Our target is a Sel1 repeat family protein from Pseudomonadota, or possibly one domain of it. The site we are looking at spreads across several helices and neighboring loops, mixing aromatic and aliphatic side chains with charged ones, many of them acidic.

Here is the target: MLDLGYFYDEGIGTAIDKKRAMYWYKKSYRLGSSSAASNIAILYREQGRFDLTAQWFKRAIQLNDGDAEVELAKLLISGKGVRKSFSAAKEHLSNALISSNITPAGKEEAEELLCKVQNGL

And here is our starting binder, a 92-residue miniprotein with three helices: MREELERLVEELERLEREALALAIRLIAKINRGIDIDSDPLMREYERVAAELERVAKEIQRRFVESPDPEVSRRARRAVRRFYRRFIGPGRA

Every structure and binding effect we discuss is computed, and none is an experimental finding.

## Round 1: N31M and R84M

Per the model, binding after N31M and R84M moves sharply downward from the starting design, which remains the current lead. Binder N31 hydrogen-bonds to target Y8, T14 and R20, and binder R84 has a backbone hydrogen bond with target Y6. Methionine cannot replace asparagine's polar contacts, a plausible cause, but the variant has no reliable placement to inspect.

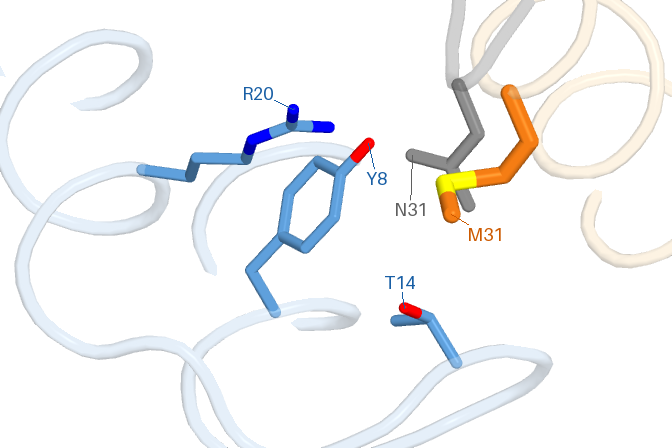
N31M, with the old side chain in gray, the new one in orange, and target Y8, T14 and R20 in blue. Throughout, dashed lines are the polar contacts of just the one model drawn; the discussion ignores those that don't recur across predictions.

## Round 2: V64M and P89H

Once V64M and P89H are introduced, the predicted interaction weakens, so we keep neither. Binder position 64 still rests against target P104. H89 trades proline's packing on target Y6 and I42 for hydrogen bonds to S35 and N39, while binder G90 and R91 lose their bonds to that same pair. New salt bridges elsewhere apparently fail to compensate.

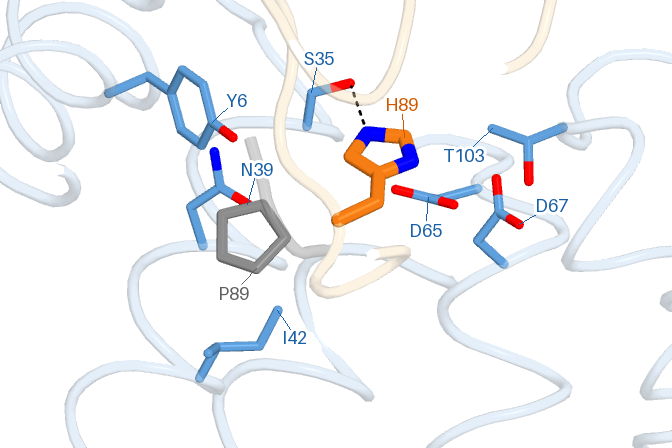
P89H among target residues including Y6, S35, N39 and I42.

## Round 3: I27F and F82Y

The predicted consequence of I27F and F82Y is weakened binding, and the current lead stands. Phenylalanine keeps isoleucine's contacts with target F7, Y8 and T14 and adds L4 and G13. But binder I30 loses target L4 and W24, and binder N31 loses its bond to target Y8, perhaps offsetting that gain. Binder position 82 makes no lasting contact either way.

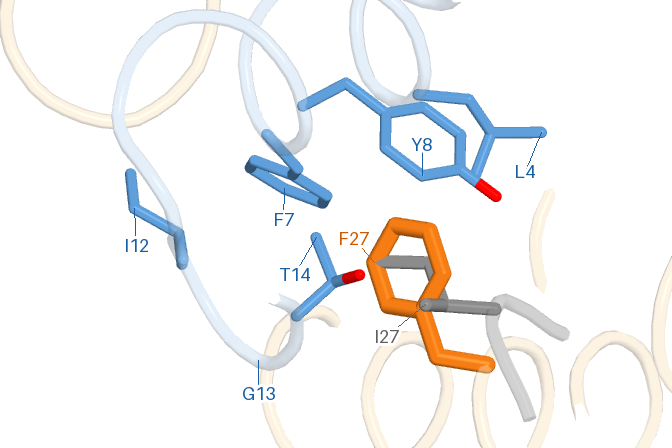
I27F beside target L4, F7, Y8, I12, G13 and T14.

## Round 4: N31D, R85E and I87F

The binder bearing N31D, R85E and I87F is predicted to stick less well than the current lead. D31 forms a salt bridge with target R20 but gives up T14. Binder position 85 stays peripheral, and 87 keeps its partners. Elsewhere, some packing on target W24 and F7 disappears. Added negative charge may suit this acidic site poorly, though we cannot separate the mutations.

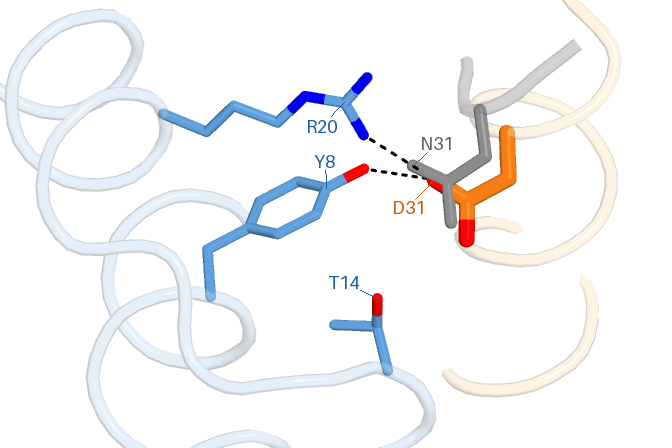
N31D with target Y8, T14 and R20.

## Round 5: L20Y

For the L20Y variant, predicted affinity rises, and it becomes the current lead. Leucine, on the binder's first helix, only grazes target I12, whereas tyrosine lies against both I12 and F7. The larger ring probably covers hydrophobic surface that leucine cannot reach.

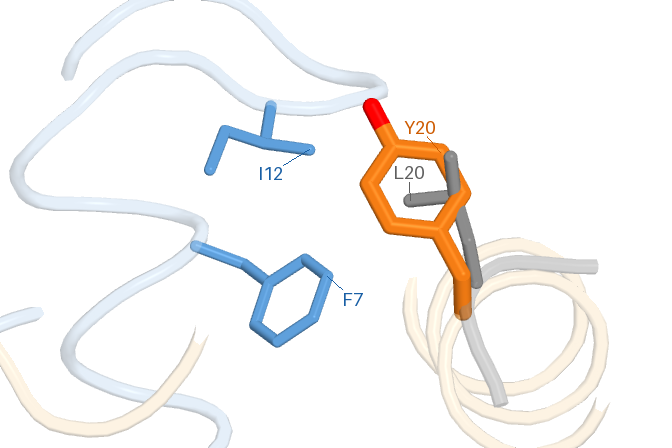
L20Y next to target F7 and I12.

## Round 6: R91Q

According to the model, binding after R91Q drops far below that of the current lead. In the binder's tail, R91 forms salt bridges with target D65 and D67 and hydrogen bonds with S35 and N101. Glutamine manages only a hydrogen bond to D65 and contact with D67. This acidic patch seems to reward arginine's charge and reach.

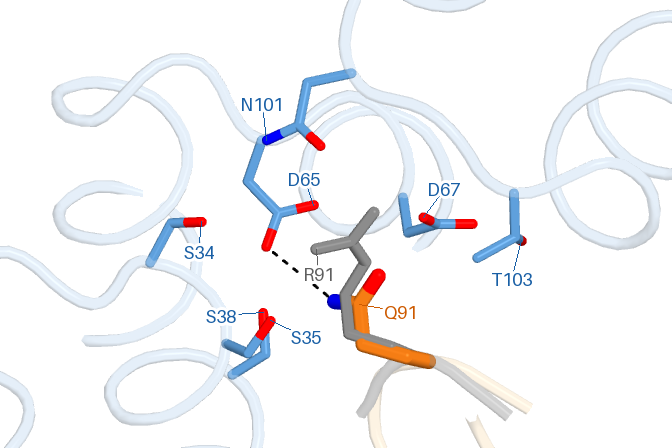
R91Q among target residues including S35, D65, D67 and N101.

## Round 7: I27F, I87S and P89K

With I27F, I87S and P89K in place, the modelled interaction strengthens, and we carry all three forward. F27 again adds target L4 and G13, and S87 preserves the contacts with target L2 and N39. K89 leaves proline's spot on target Y6 and I42 to form salt bridges with D65 and D67.

The whole binder also shifts. Its R91 now meets target Y6, and its M42 and E46 reach target M1, while its N31 lets go of target Y8 and T14. Better charge pairing may explain the gain, but no single mutation can claim it. Remember that I27F lost in different company.

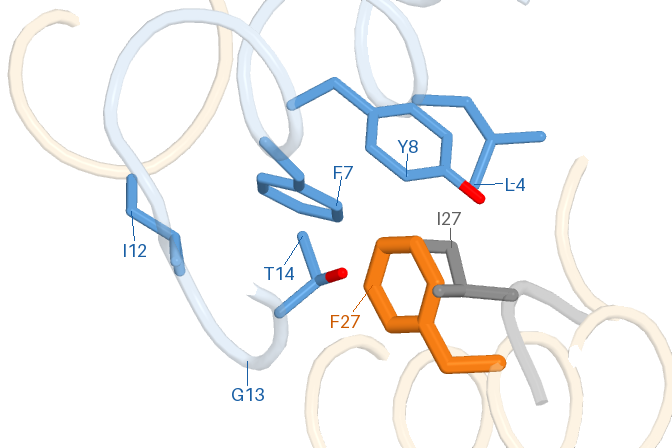
I27F with target L4, F7, Y8, I12, G13 and T14.

## Round 8: Y83M and R84L

The computed result of Y83M and R84L is greatly weakened binding, so we discard both. On the binder's third helix, Y83 rests on target T103, and R84 has its backbone bond with target Y6. The variant cannot be placed with confidence. Both hydrophobic replacements of R84 have now fared badly, although neither came alone.

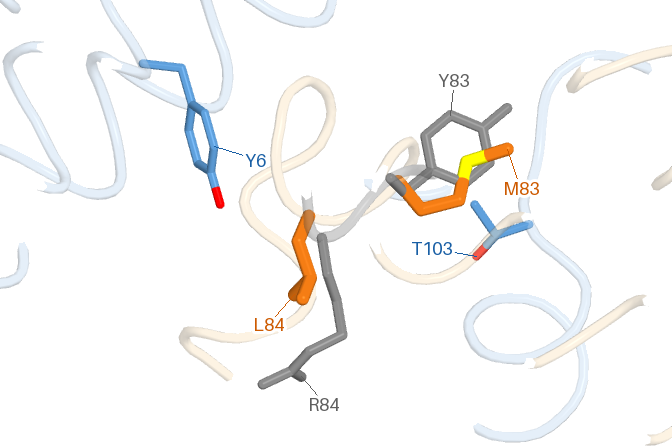
Y83M and R84L near target Y6 and T103.

## Round 9: R76P and R85L

A binder carrying R76P and R85L is expected to hold on far less well than the current lead. Binder R76 touches target P104 and pairs with E108, while binder R85 only skims the target. No dependable complex emerges. Proline removes a charge and may disrupt the third helix, making it the likelier culprit.

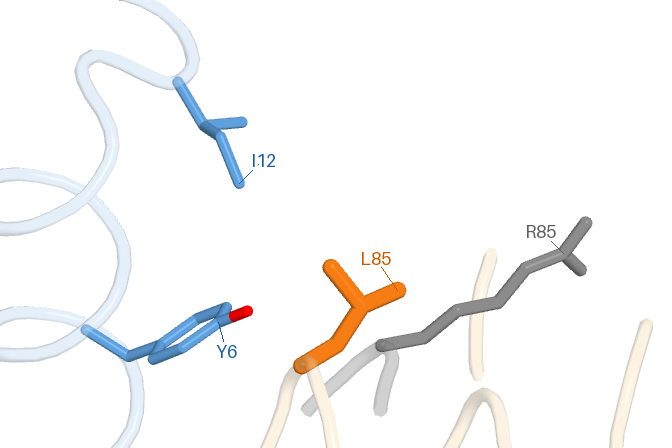
R85L beside target Y6 and I12.

## Round 10: Y20L

For the Y20L variant, computed affinity falls, so tyrosine stays. Leucine gives up the packing on target F7 and merely brushes I12, and binder M42 and E46 lose target M1. This mirrors round 5: the predictions prefer tyrosine both before and after the binder's shift.

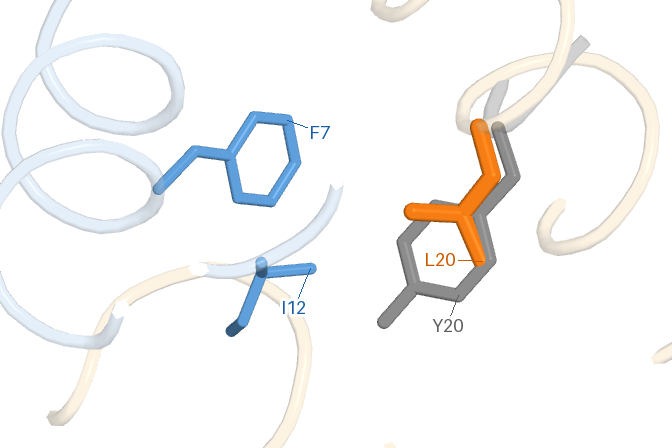
Y20L next to target F7 and I12.

## Round 11: K57R and R76M

Per the model, binding after K57R and R76M moves neither up nor down to speak of, and the current lead is unchanged. Where lysine hardly reaches target N101, binder R57 makes a hydrogen bond. M76 keeps target P104 but loses the salt bridge to E108. These effects may cancel, or both may be minor.

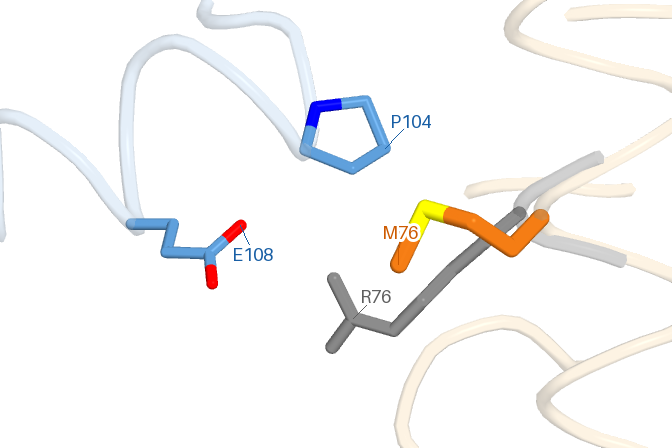
R76M with target P104 and E108.

## Round 12: F86R and R91L

Once F86R and R91L enter the tail, the predicted interaction weakens drastically, and we drop them. In the current lead, F86 sits on target F7. Binder R91 lies across target Y6 and I42, forms salt bridges with D9 and E10, and hydrogen-bonds to N39. The variant has no trustworthy structure on the target, plausibly because charged and hydrophobic side chains have traded places.

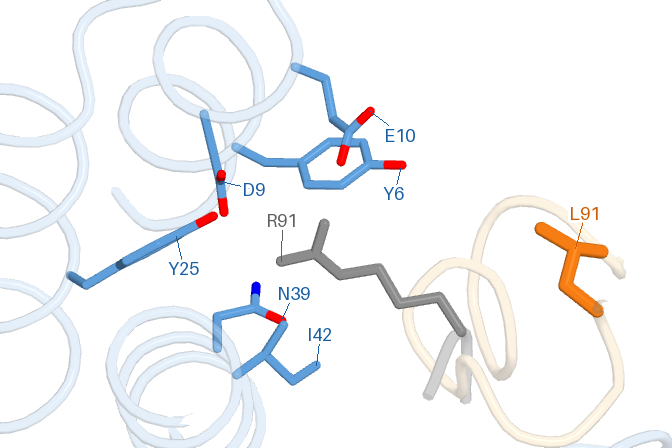
R91L, with the variant overlaid on the earlier design's pose, near target residues including Y6, D9, E10 and I42.

## Round 13: Q60N and K89L

The modelled consequence of Q60N and K89L is much weaker binding, so neither stays. Binder Q60 hydrogen-bonds to the backbone of target I102 and touches P104, and the shorter asparagine may not reach. Leucine cannot reproduce K89's salt bridges with target D65 and D67. With the variant's placement uncertain, either loss could be responsible.

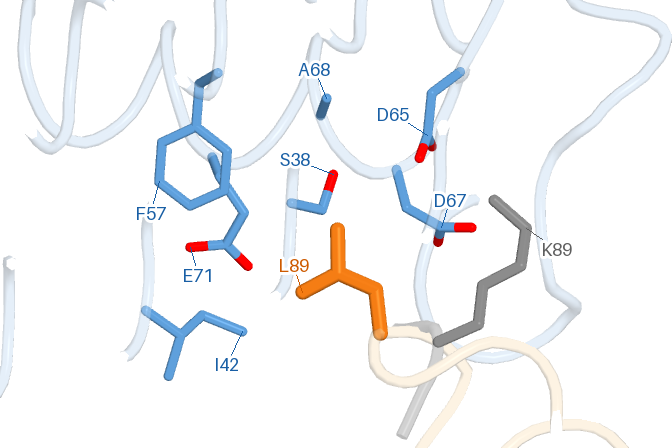
K89L among target residues including D65, D67 and E71.

## Round 14: F27N

The binder bearing F27N is predicted to stick far worse than the current lead, and it finds no convincing position. The phenylalanine it replaces nestles against target L4, F7, Y8, G13 and T14. A small polar amide presumably cannot fill that largely hydrophobic space, and here the effect belongs to one mutation.

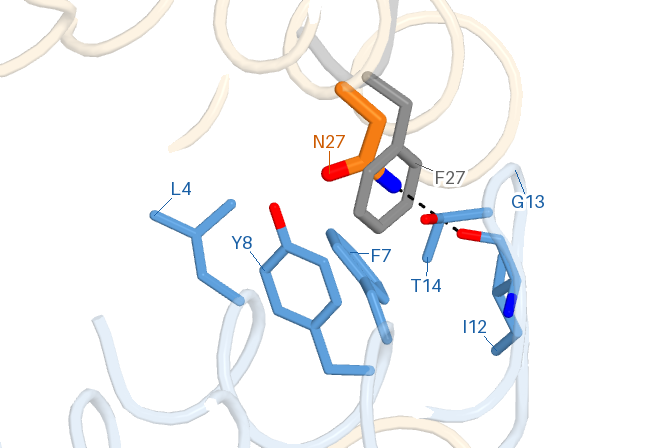
F27N beside target L4, F7, Y8, I12, G13 and T14.

## Round 15: F27S, M42L and R91V

For the variant with F27S, M42L and R91V, predicted affinity falls steeply, and we set it aside. Serine removes the ring we just discussed, leucine replaces the methionine touching target M1 and L4, and valine cannot pair with target D9 and E10. We have no reliable new contacts, but round 14 suggests that losing the ring could be enough.

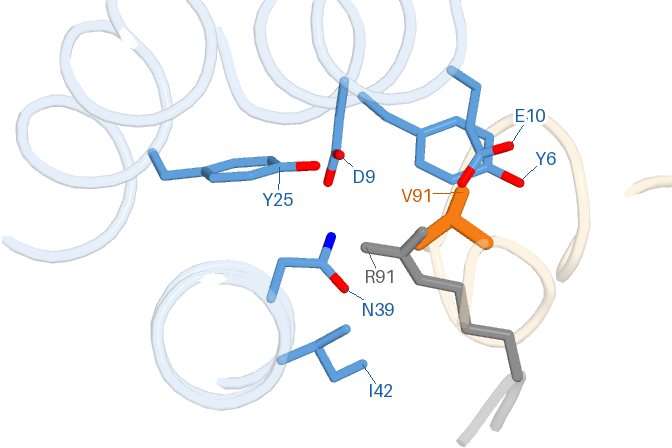
R91V, with the variant superimposed on the earlier design's pose, near target residues including Y6, D9, E10 and N39.

## Round 16: F86I

In the model, binding after F86I moves far below that of the current lead. Isoleucine abandons phenylalanine's partner, target F7, for L2 and a backbone hydrogen bond with N39. Meanwhile binder Y20, E46 and S87 lose contacts with target F7, M1 and L2, respectively. Being hydrophobic is apparently not enough, and the flat ring may help position the tail.

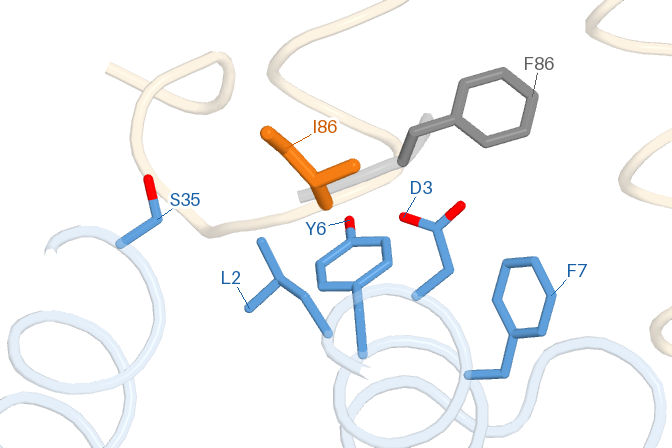
F86I with target L2, D3, Y6, F7 and S35.

## Round 17: Y45F and F82Y

Once Y45F and F82Y are introduced, the computed interaction strengthens, and both join the current lead. On the binder's second helix, position 45 loses its hydroxyl and its hydrogen bond to target D3, but now packs against F7 as well as D3. Binder F86 and S87 also gain contacts with target D3, perhaps using the freed space. Position 82 still has no stable target contact, though an indirect contribution remains possible.

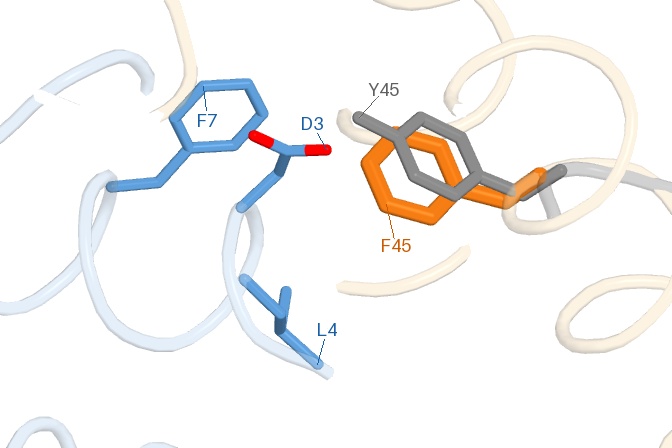
Y45F beside target D3, L4 and F7.

## Round 18: R91P

The predicted effect of R91P is severely weakened binding, so arginine stays. Proline holds none of arginine's contacts with target Y6, D9, E10, N39 and I42. Binder S87 and K89 lose contacts too, suggesting that the missing side chain, or proline's constrained backbone, unsettles the tail.

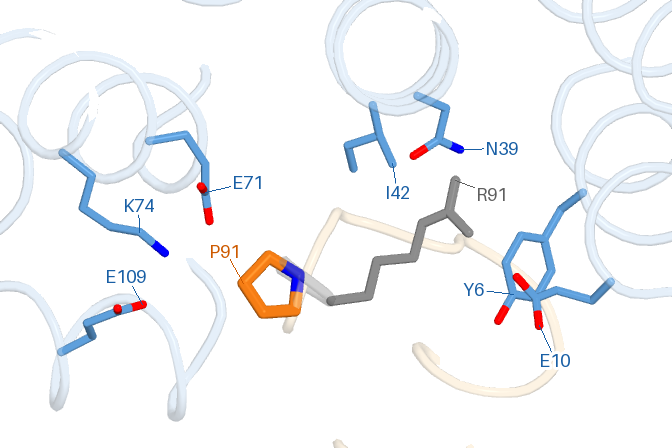
R91P among target residues including Y6, E10, N39 and I42.

## Round 19: I30K, A49F and R76K

The binder with I30K, A49F and R76K is expected to stick much less well than the current lead, and we keep none of them. Binder I30 only skirts target L4, Y8 and R20, binder A49 scarcely meets target D3, and binder R76 pairs with target E108. The variant cannot be reliably placed. Charge at 30 or bulk at 49 may interfere, but the contacts do not settle it.

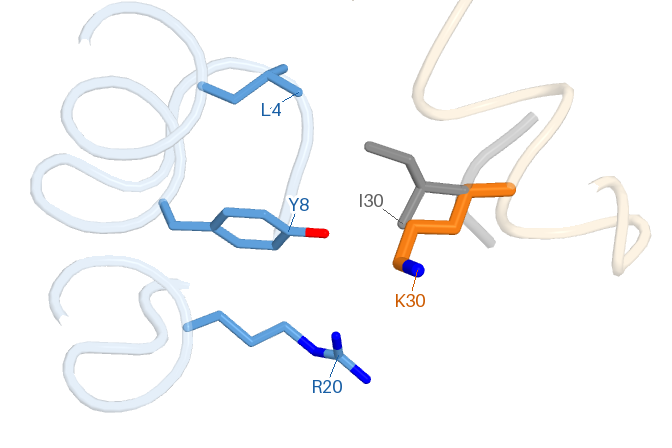
I30K near target L4, Y8 and R20.

## What this target wants

Our best design comes from round 17 and carries L20Y, I27F, Y45F, F82Y, I87S and P89K. It is predicted to bind far better than the start.

Its sequence is: MREELERLVEELERLEREAYALAIRLFAKINRGIDIDSDPLMREFERVAAELERVAKEIQRRFVESPDPEVSRRARRAVRRYYRRFSGKGRA

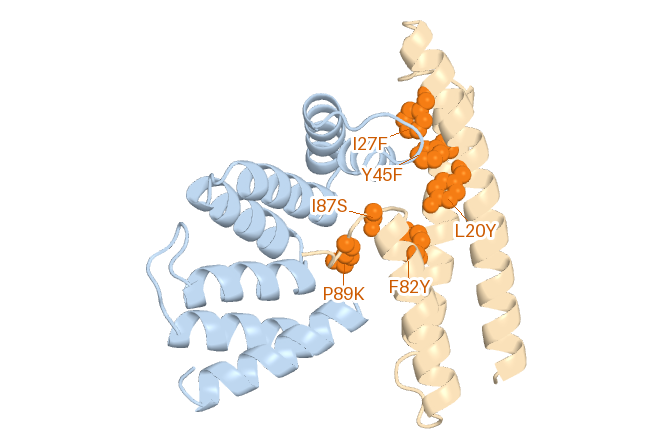
The final complex, with the target in pale blue, the binder in pale orange, and side chains that differ from the start as orange spheres.

First, the predictions favor aromatic rings around target F7, supplied by binder Y20, F27, F45 and F86. Single mutations support the choices at 20, 27 and 86, while F45 was tested only with a partner.

Second, they favor long, positively charged side chains in the tail, with binder K89 facing target D65 and D67, and binder R91 facing target D9 and E10. The evidence is firmest for R91, since every variant replacing it fares far worse.

Third, the favored designs retain binder Q60, Y83 and R84, which meet target I102, T103 and Y6, respectively, though their individual worth is untested. The salt bridge from binder R76 looks more negotiable, at least alongside K57R.

Finally, the predictions argue against a small polar residue at binder position 27, against trading the rings at 20 or 86 for branched aliphatic side chains, against neutralizing the tail and, more tentatively, against proline in the third helix.